# Fitting a nanobody to the NTF2 domain of NXF3

The surface this nanobody covers is largely helical, with a mixture of nonpolar and polar side chains and a serine-rich loop alongside. It belongs to the NTF2 domain of human nuclear RNA export factor 3 (NXF3).

Target sequence: LVLQFLQQYYLIYDSGDRQGLLSAYHDEACFSLSIPFNPEDSAPSSFCKFFKDSRNIKILKDPYLRGELLKHTKLDIVDSLSALPKTQHDLSSFLVDMWYQTEWMLCFSVNGVFKEVEGQSQGSVLAFTRTFIATPGSSSSLCIVNDKLFV

Starting nanobody sequence: EVQLVESGGGLVQPGGSLRLSCAASGFSISIYFMSWVRQAPGKGLEWIGRIETDGSINYNPSLKSLVTISRDNSKNTLYLQMNSLRAEDTATYYCARSSPFNFDPRSRDYDYWGQGTTVTVSS

The two are predicted to dock like this:
Amino acid sequence: LVLQFLQQYYLIYDSGDRQGLLSAYHDEACFSLSIPFNPEDSAPSSFCKFFKDSRNIKILKDPYLRGELLKHTKLDIVDSLSALPKTQHDLSSFLVDMWYQTEWMLCFSVNGVFKEVEGQSQGSVLAFTRTFIATPGSSSSLCIVNDKLFV
Amino acid sequence: EVQLVESGGGLVQPGGSLRLSCAASGFSISIYFMSWVRQAPGKGLEWIGRIETDGSINYNPSLKSLVTISRDNSKNTLYLQMNSLRAEDTATYYCARSSPFNFDPRSRDYDYWGQGTTVTVSS
Repeated sequence: LVLQFLQQYYLIYDSGDRQGLLSAYHDEACFSLSIPFNPEDSAPSSFCKFFKDSRNIKILKDPYLRGELLKHTKLDIVDSLSALPKTQHDLSSFLVDMWYQTEWMLCFSVNGVFKEVEGQSQGSVLAFTRTFIATPGSSSSLCIVNDKLFV
Repeated sequence: EVQLVESGGGLVQPGGSLRLSCAASGFSISIYFMSWVRQAPGKGLEWIGRIETDGSINYNPSLKSLVTISRDNSKNTLYLQMNSLRAEDTATYYCARSSPFNFDPRSRDYDYWGQGTTVTVSS
């Protein structure tokens, strides 16, 4: 179930065309990106330029701005994901923790690594944590309601 | 902007063969599930088969020996090869797109359809 969903999700995510991910998201889904590292202290990566888009609460103190950095609607979410660097995820590295499950809601986190596949940082391996809240669809599909990506 | 255009239909004699094409535009067929469906005159829709993003194919068991689904991702085109055609294969043939996250092969939840191409099997 969850593993089949993740395999398909990252096959499309890493394909270079993330528009197929529209089908994975609820119309009213929310997405946020958090970068917990200070770019000045980190090794170079293509994610450093997205630090200003981060909703890391240690840095972002303005509640109104925190609301504005949240991406909502599946169109805005997929547009935001499509703007992120191209990746190759290592699915064998994934550690999946399902911390809440009912017939109507699944909450799970994925810890793993991916490789940057373009630019000066090509070949670099980055760790990520991603937390999904999803609901089962009517045809055995999963539908993401909330997606929090930590890089 | 999403369009599916079927072609290759026509009149064919019993025992003959025909290859149908479905040209897709506005999206990449490689990241969606693509299906063939047919409708005989006065009948309901009959699912033929589905090709998935990894290239695996699910067929309607009653039609599996008669049909072959394939695709050419570089041409963004889906194909249906039909062999040993019979009068009961006379139908309008449609291609259809569905979510790559719909893992139930029995689901008929398609978001885009072509206009269809008509195949007539008659002596």

Structures and outcomes alike are computed rather than measured, with each binding change reflecting how a prediction model rates that variant's interface. Numbering runs sequentially along each chain, without an antibody scheme. Each trial makes substitutions in the incumbent, the best binder so far.

## Trial 1: Threonine in place of Phe103

Q: What is the expected affinity change for the Thr103 variant?

A: A decrease. The phenylalanine, in CDR3, rests against target Gln4, Phe5 and Gln8. Threonine trades that packing for a hydrogen bond to the backbone of target Ser139, which seems poor compensation for a broad ring.

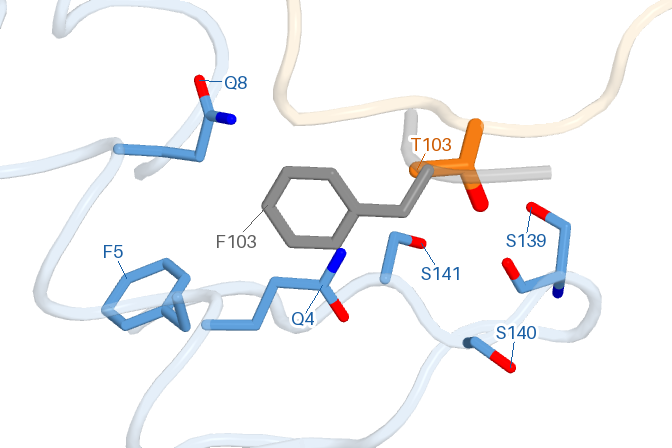
Threonine (orange) in place of Phe103 (gray), with target residues including Gln4, Phe5, Gln8 and Ser139 in blue. Here and below, any dashes link polar atoms that lie close in one sampled model; a bond that most other predictions lack is treated as absent in the text.

## Trial 2: Serine in place of Phe101

Q: Is serine here harmful or helpful?

A: Very harmful, the prediction says. This CDR3 ring nestles among target Phe5, Gln8, Tyr9, Ile12, Leu21, Ser23 and Ala24. With serine, the binder cannot be placed reliably, presumably because a small polar group cannot fill that mostly hydrophobic pocket.

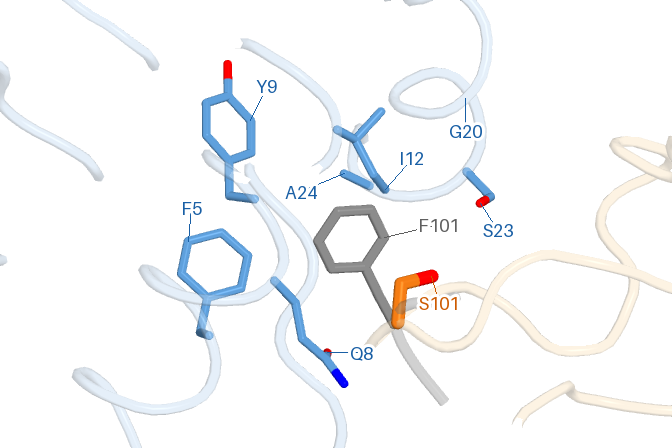
Serine in place of Phe101, with target Phe5, Tyr9, Ile12 and Ala24.

## Trial 3: Threonine in place of Asn102

Q: Is Thr102 an upgrade over the incumbent for binding?

A: No, it is a predicted downgrade. Either CDR3 residue only grazes target Ser139 and Ser141. Nearby contacts shift, and binder Pro100 loses its backbone hydrogen bond to target Gln8, so branched threonine may be altering the loop's shape.

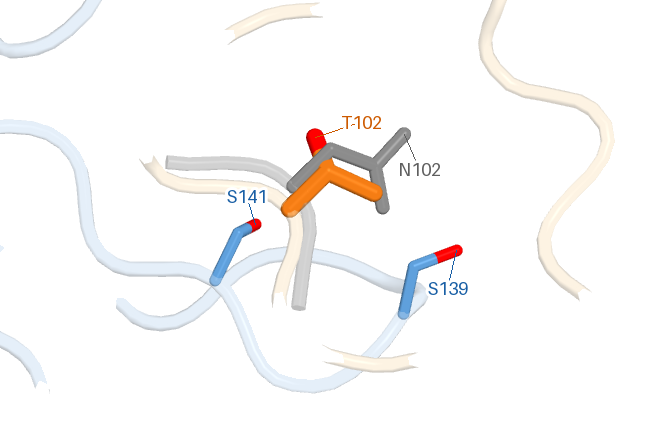
Threonine in place of Asn102, with target Ser139 and Ser141.

## Trial 4: Threonine in place of Phe33

Q: How is affinity expected to change with Thr33?

A: It falls. This CDR1 phenylalanine only brushes target Gln8, and threonine makes no lasting contact. Other binder residues actually gain packing, so the contacts do not readily explain the decline.

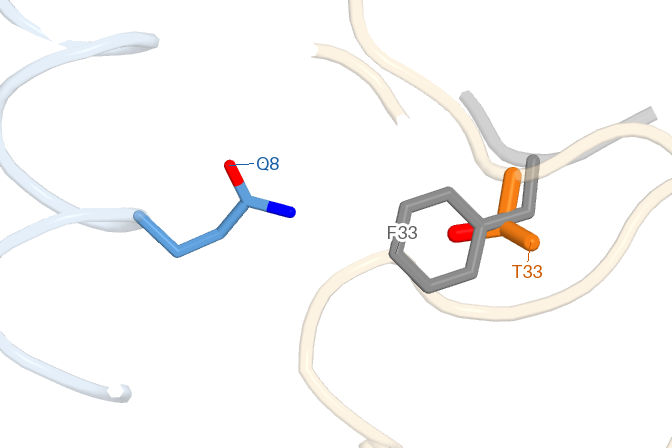
Threonine in place of Phe33, with target Gln8.

## Trial 5: Phenylalanine in place of Tyr32

Q: Does removing this hydroxyl harm or help?

A: Neither, as modelled, so tyrosine stays. The CDR1 ring still lies against target Gly20 and now reaches target Gln19. Hydrogen bonds form elsewhere while some packing disappears, and the hydroxyl looks dispensable.

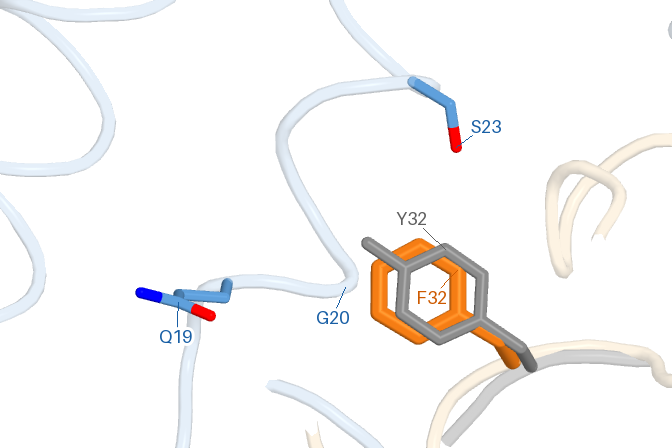
Phenylalanine in place of Tyr32, with target Gln19, Gly20 and Ser23.

## Trial 6: Threonine in place of Asp104

Q: Does Thr104 improve on the incumbent?

A: No, it is a sideways move in predicted binding and is not kept. Both CDR3 residues lean on target Ser139, and threonine adds a hydrogen bond to its backbone. The negative charge appears unnecessary.

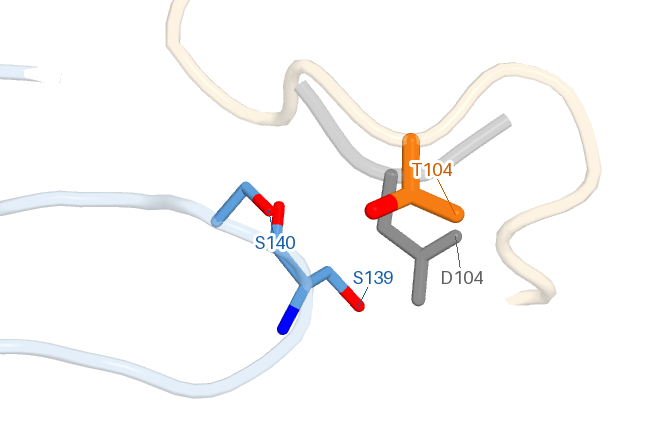
Threonine in place of Asp104, with target Ser139 and Ser140.

## Trial 7: Tyrosine in place of Ser99, glutamine in place of Phe101, aspartate in place of Asn102

Q: What affinity change should we expect from these CDR3 substitutions?

A: A large decrease. The binder has no dependable placement. Its Ser99 and Asn102 are marginal contacts in the incumbent, so losing the Phe101 ring is the natural suspect, as in trial 2, although the substitutions cannot be separated here.

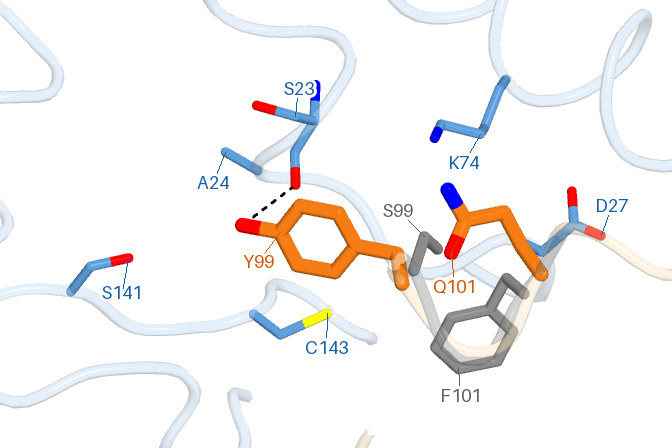
Glutamine in place of Phe101 and tyrosine in place of Ser99, with the old binder laid onto the new pose and target Ser23, Ala24, Asp27 and Ser141 shown.

## Trial 8: Valine in place of Thr53, glutamate in place of Asp111

Q: Is this pair harmful or helpful?

A: Apparently neither, for predicted binding. In CDR2, valine exchanges a hydrogen bond to target Gln8 for packing against target Gln8 and Leu11. In CDR3, the longer glutamate hydrogen-bonds to target Ser23, where aspartate has no stable contact. The effects may be small or may cancel. The starting design remains the incumbent.

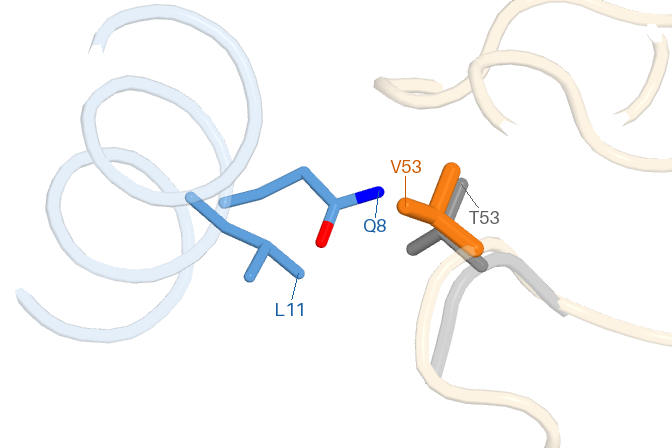
Valine in place of Thr53, with target Gln8 and Leu11.

## Trial 9: Valine in place of Ile31, valine in place of Thr53

Q: Are the two valines an upgrade over the incumbent?

A: Yes, a predicted upgrade, and both carry forward. In CDR1, Val31 keeps contact with target Asp17 and Gly20 and adds target Ile12. Binder Val53 gives up threonine's hydrogen bond and settles against target Gln8, Leu11 and Ile12. Covering this nonpolar patch plausibly helps, but neither valine is tested alone.

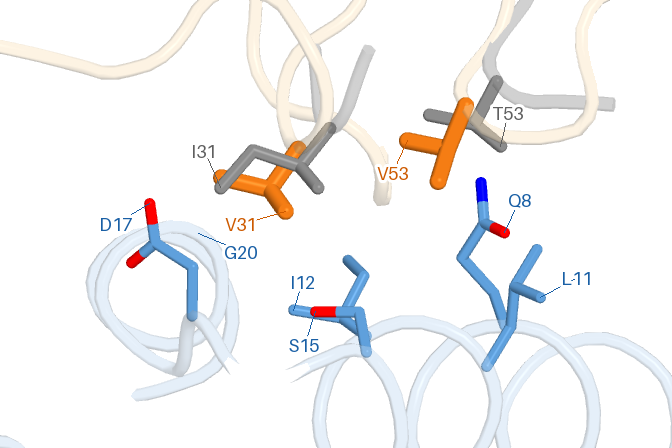
Valines in place of Ile31 and Thr53, with target Gln8, Leu11, Ile12, Asp17 and Gly20.

## Trial 10: Arginine in place of Ser28, tyrosine in place of Ser99, histidine in place of Asp104

Q: What is the expected affinity change for this variant?

A: A steep drop. Three glancing contacts become closer: binder Arg28, in CDR1, hydrogen-bonds to target Ser15, binder Tyr99 meets target Ser23, and binder His104 hydrogen-bonds to target Ser139 and Ser140. Yet the binder shifts, and CDR1 loses packing against target Asp17 and Gly20. The bulkier side chains may force a poorer overall fit.

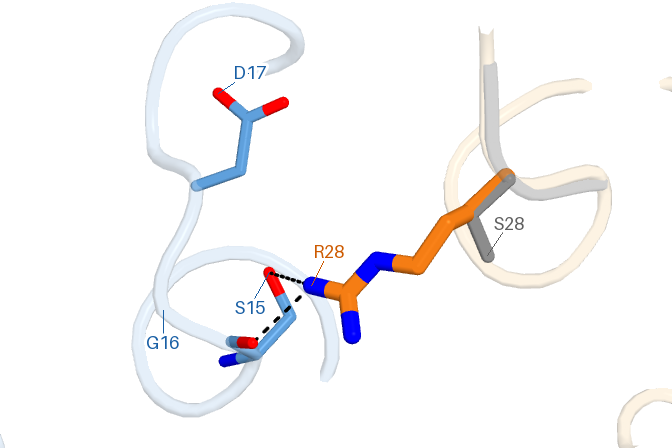
Arginine in place of Ser28, with the old binder laid onto the new pose and target Ser15, Gly16 and Asp17 shown.

## Trial 11: Threonine in place of Val31, leucine in place of Val53, aspartate in place of Ser99

Q: Do these substitutions harm or help?

A: They harm modelled binding. Binder Thr31 lets go of target Asp17 and Gly20, and binder Leu53 loses target Leu11. Binder Asp99 gains a hydrogen bond to target Ser23, but the lost packing may outweigh this and other gains.

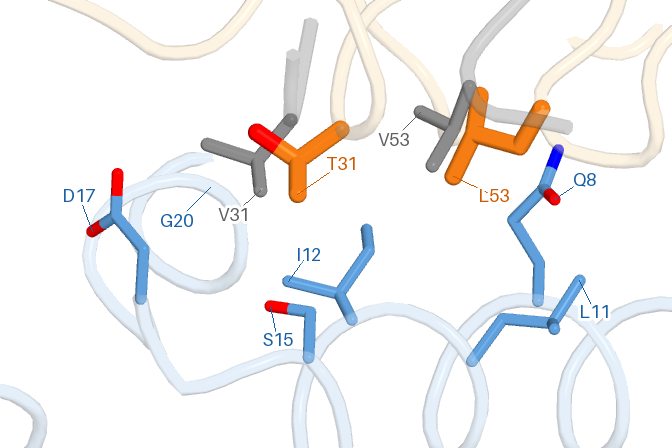
Threonine in place of Val31 and leucine in place of Val53, with target Leu11, Ile12, Asp17 and Gly20.

## Trial 12: Valine in place of Phe101

Q: Is Val101 an upgrade over the incumbent?

A: No, it is a severe predicted downgrade. Valine still touches target Gln8 and Ala24 and makes a backbone hydrogen bond to target Ser23, but it loses target Phe5, Tyr9, Ile12 and Leu21, and the binder moves. The pocket seems to need reach as well as hydrophobicity.

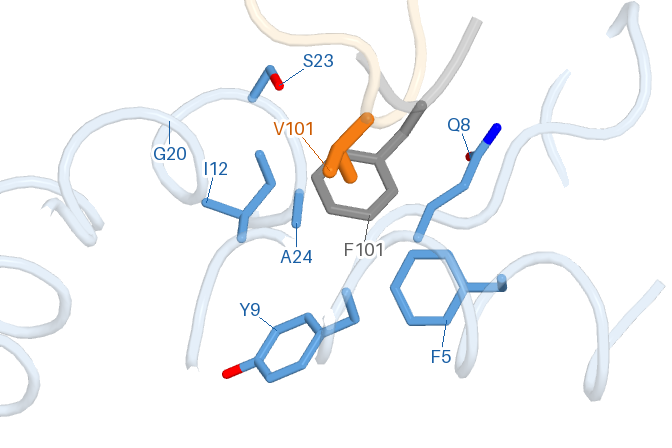
Valine in place of Phe101, with target Phe5, Gln8, Tyr9, Ile12 and Ala24.

## Trial 13: Tryptophan in place of Glu52, threonine in place of Ile57, asparagine in place of Ser99

Q: Which way is affinity expected to move?

A: Upward, and all three join the incumbent. CDR2 positions 52 and 57 make no persistent target contact before or after, and binder position 99 still just skims target Ser23. Binder Val31, however, leaves target Asp17 and Gly20 for target Leu11 and a backbone hydrogen bond to target Gln8. The benefit may be indirect, and the contacts single out no substitution.

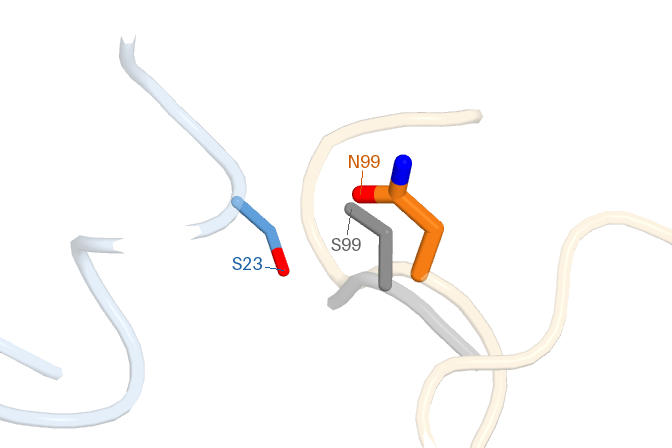
Asparagine in place of Ser99, with target Ser23.

## Trial 14: Isoleucine in place of Val31, threonine in place of Ser56, serine in place of Asn99

Q: Is this combination harmful or helpful?

A: Very harmful, by prediction. Binder positions 31 and 99 keep their contacts, while position 56, in CDR2, still has no steady partner. Binder Tyr32 loses target Ile12 and Gly20, and binder Pro100 loses target Ser23, although CDR3 gains backbone hydrogen bonds. Lost packing may matter, but this trial cannot assign the blame.

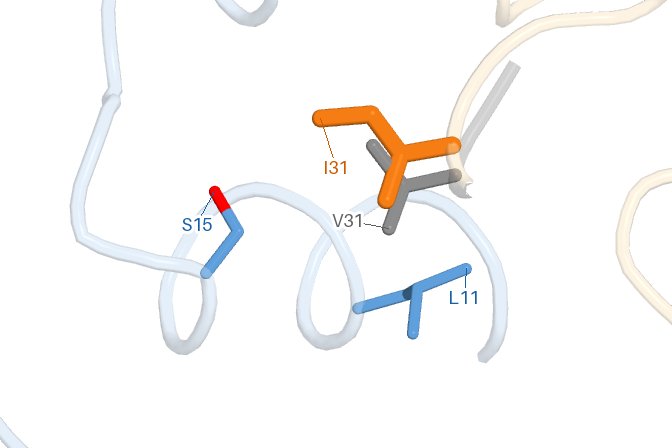
Isoleucine in place of Val31, with target Leu11 and Ser15.

## Trial 15: Tyrosine in place of Phe101

Q: Does adding this hydroxyl upgrade the incumbent?

A: No, computed binding steps down. Tyrosine retains most pocket contacts and hydrogen-bonds to the backbones of target Gly20 and Leu142, but loses target Ile12. Keeping a ring probably limits the damage relative to serine or valine, while the hydroxyl may sit awkwardly in nonpolar surroundings.

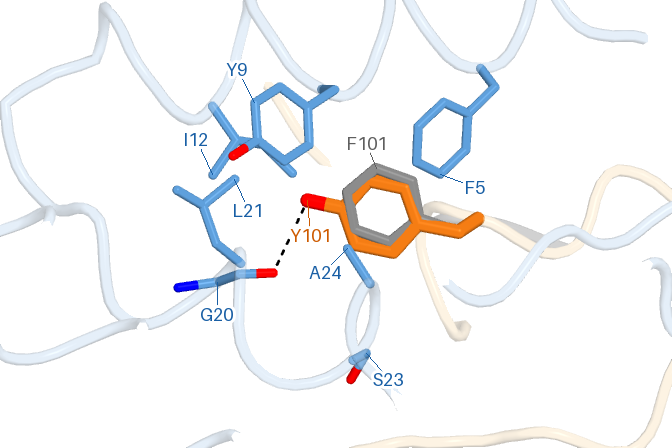
Tyrosine in place of Phe101, with target Phe5, Tyr9, Ile12, Gly20 and Leu21.

## Trial 16: Isoleucine in place of Val31

Q: What is the expected affinity change for Ile31 alone?

A: An increase, and it is kept. Both residues touch target Leu11 and make a backbone hydrogen bond to target Gln8, so the contacts leave the gain unexplained. The result suggests that the drop in trial 14 involves binder Thr56, Ser99 or both, possibly in combination with isoleucine.

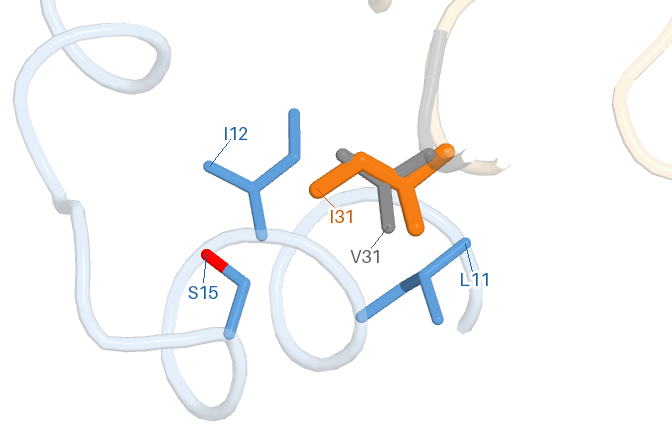
Isoleucine in place of Val31, with target Leu11, Ile12 and Ser15.

## What this target wants from a binder

The trial 16 design is the overall best, with a confidently modelled interface and far better predicted binding than the start. It carries Trp52, Val53, Thr57 and Asn99, with the original Ile31 restored.

Final nanobody sequence: EVQLVESGGGLVQPGGSLRLSCAASGFSISIYFMSWVRQAPGKGLEWIGRIWVDGSTNYNPSLKSLVTISRDNSKNTLYLQMNSLRAEDTATYYCARSNPFNFDPRSRDYDYWGQGTTVTVSS

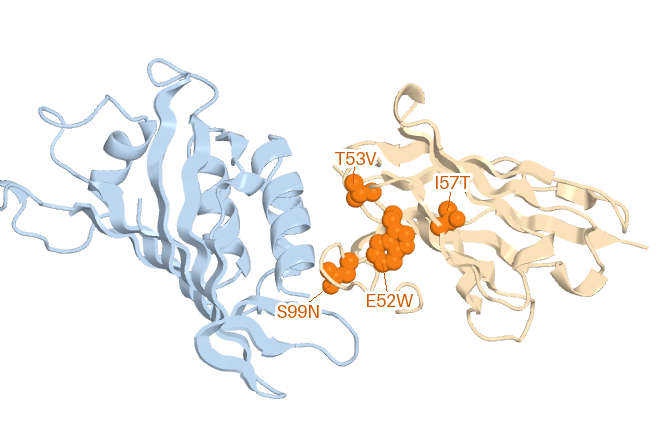
The whole final complex, with the target pale blue, the binder pale orange and side chains that differ from the start as orange spheres.

Above all, the predictions favor phenylalanine at binder position 101, in the pocket lined by target Phe5, Tyr9, Ile12 and Leu21. They also favor phenylalanine over threonine at binder position 103, against target Gln4, Phe5 and Gln8, with binder Pro100 adding packing nearby.

Around target Leu11 and Ile12, they favor branched nonpolar residues at binder positions 31 and 53, isoleucine and valine in the final setting, while either tested ring serves at position 32. Binder Trp52, Thr57 and Asn99 are supported only as a group.

The predictions argue against shrinking binder Phe101 or making it more polar, and against threonine at binder positions 33, 102 and 103. They also discourage giving up broad packing for extra hydrogen bonds, a trade that repeatedly accompanies weaker computed binding.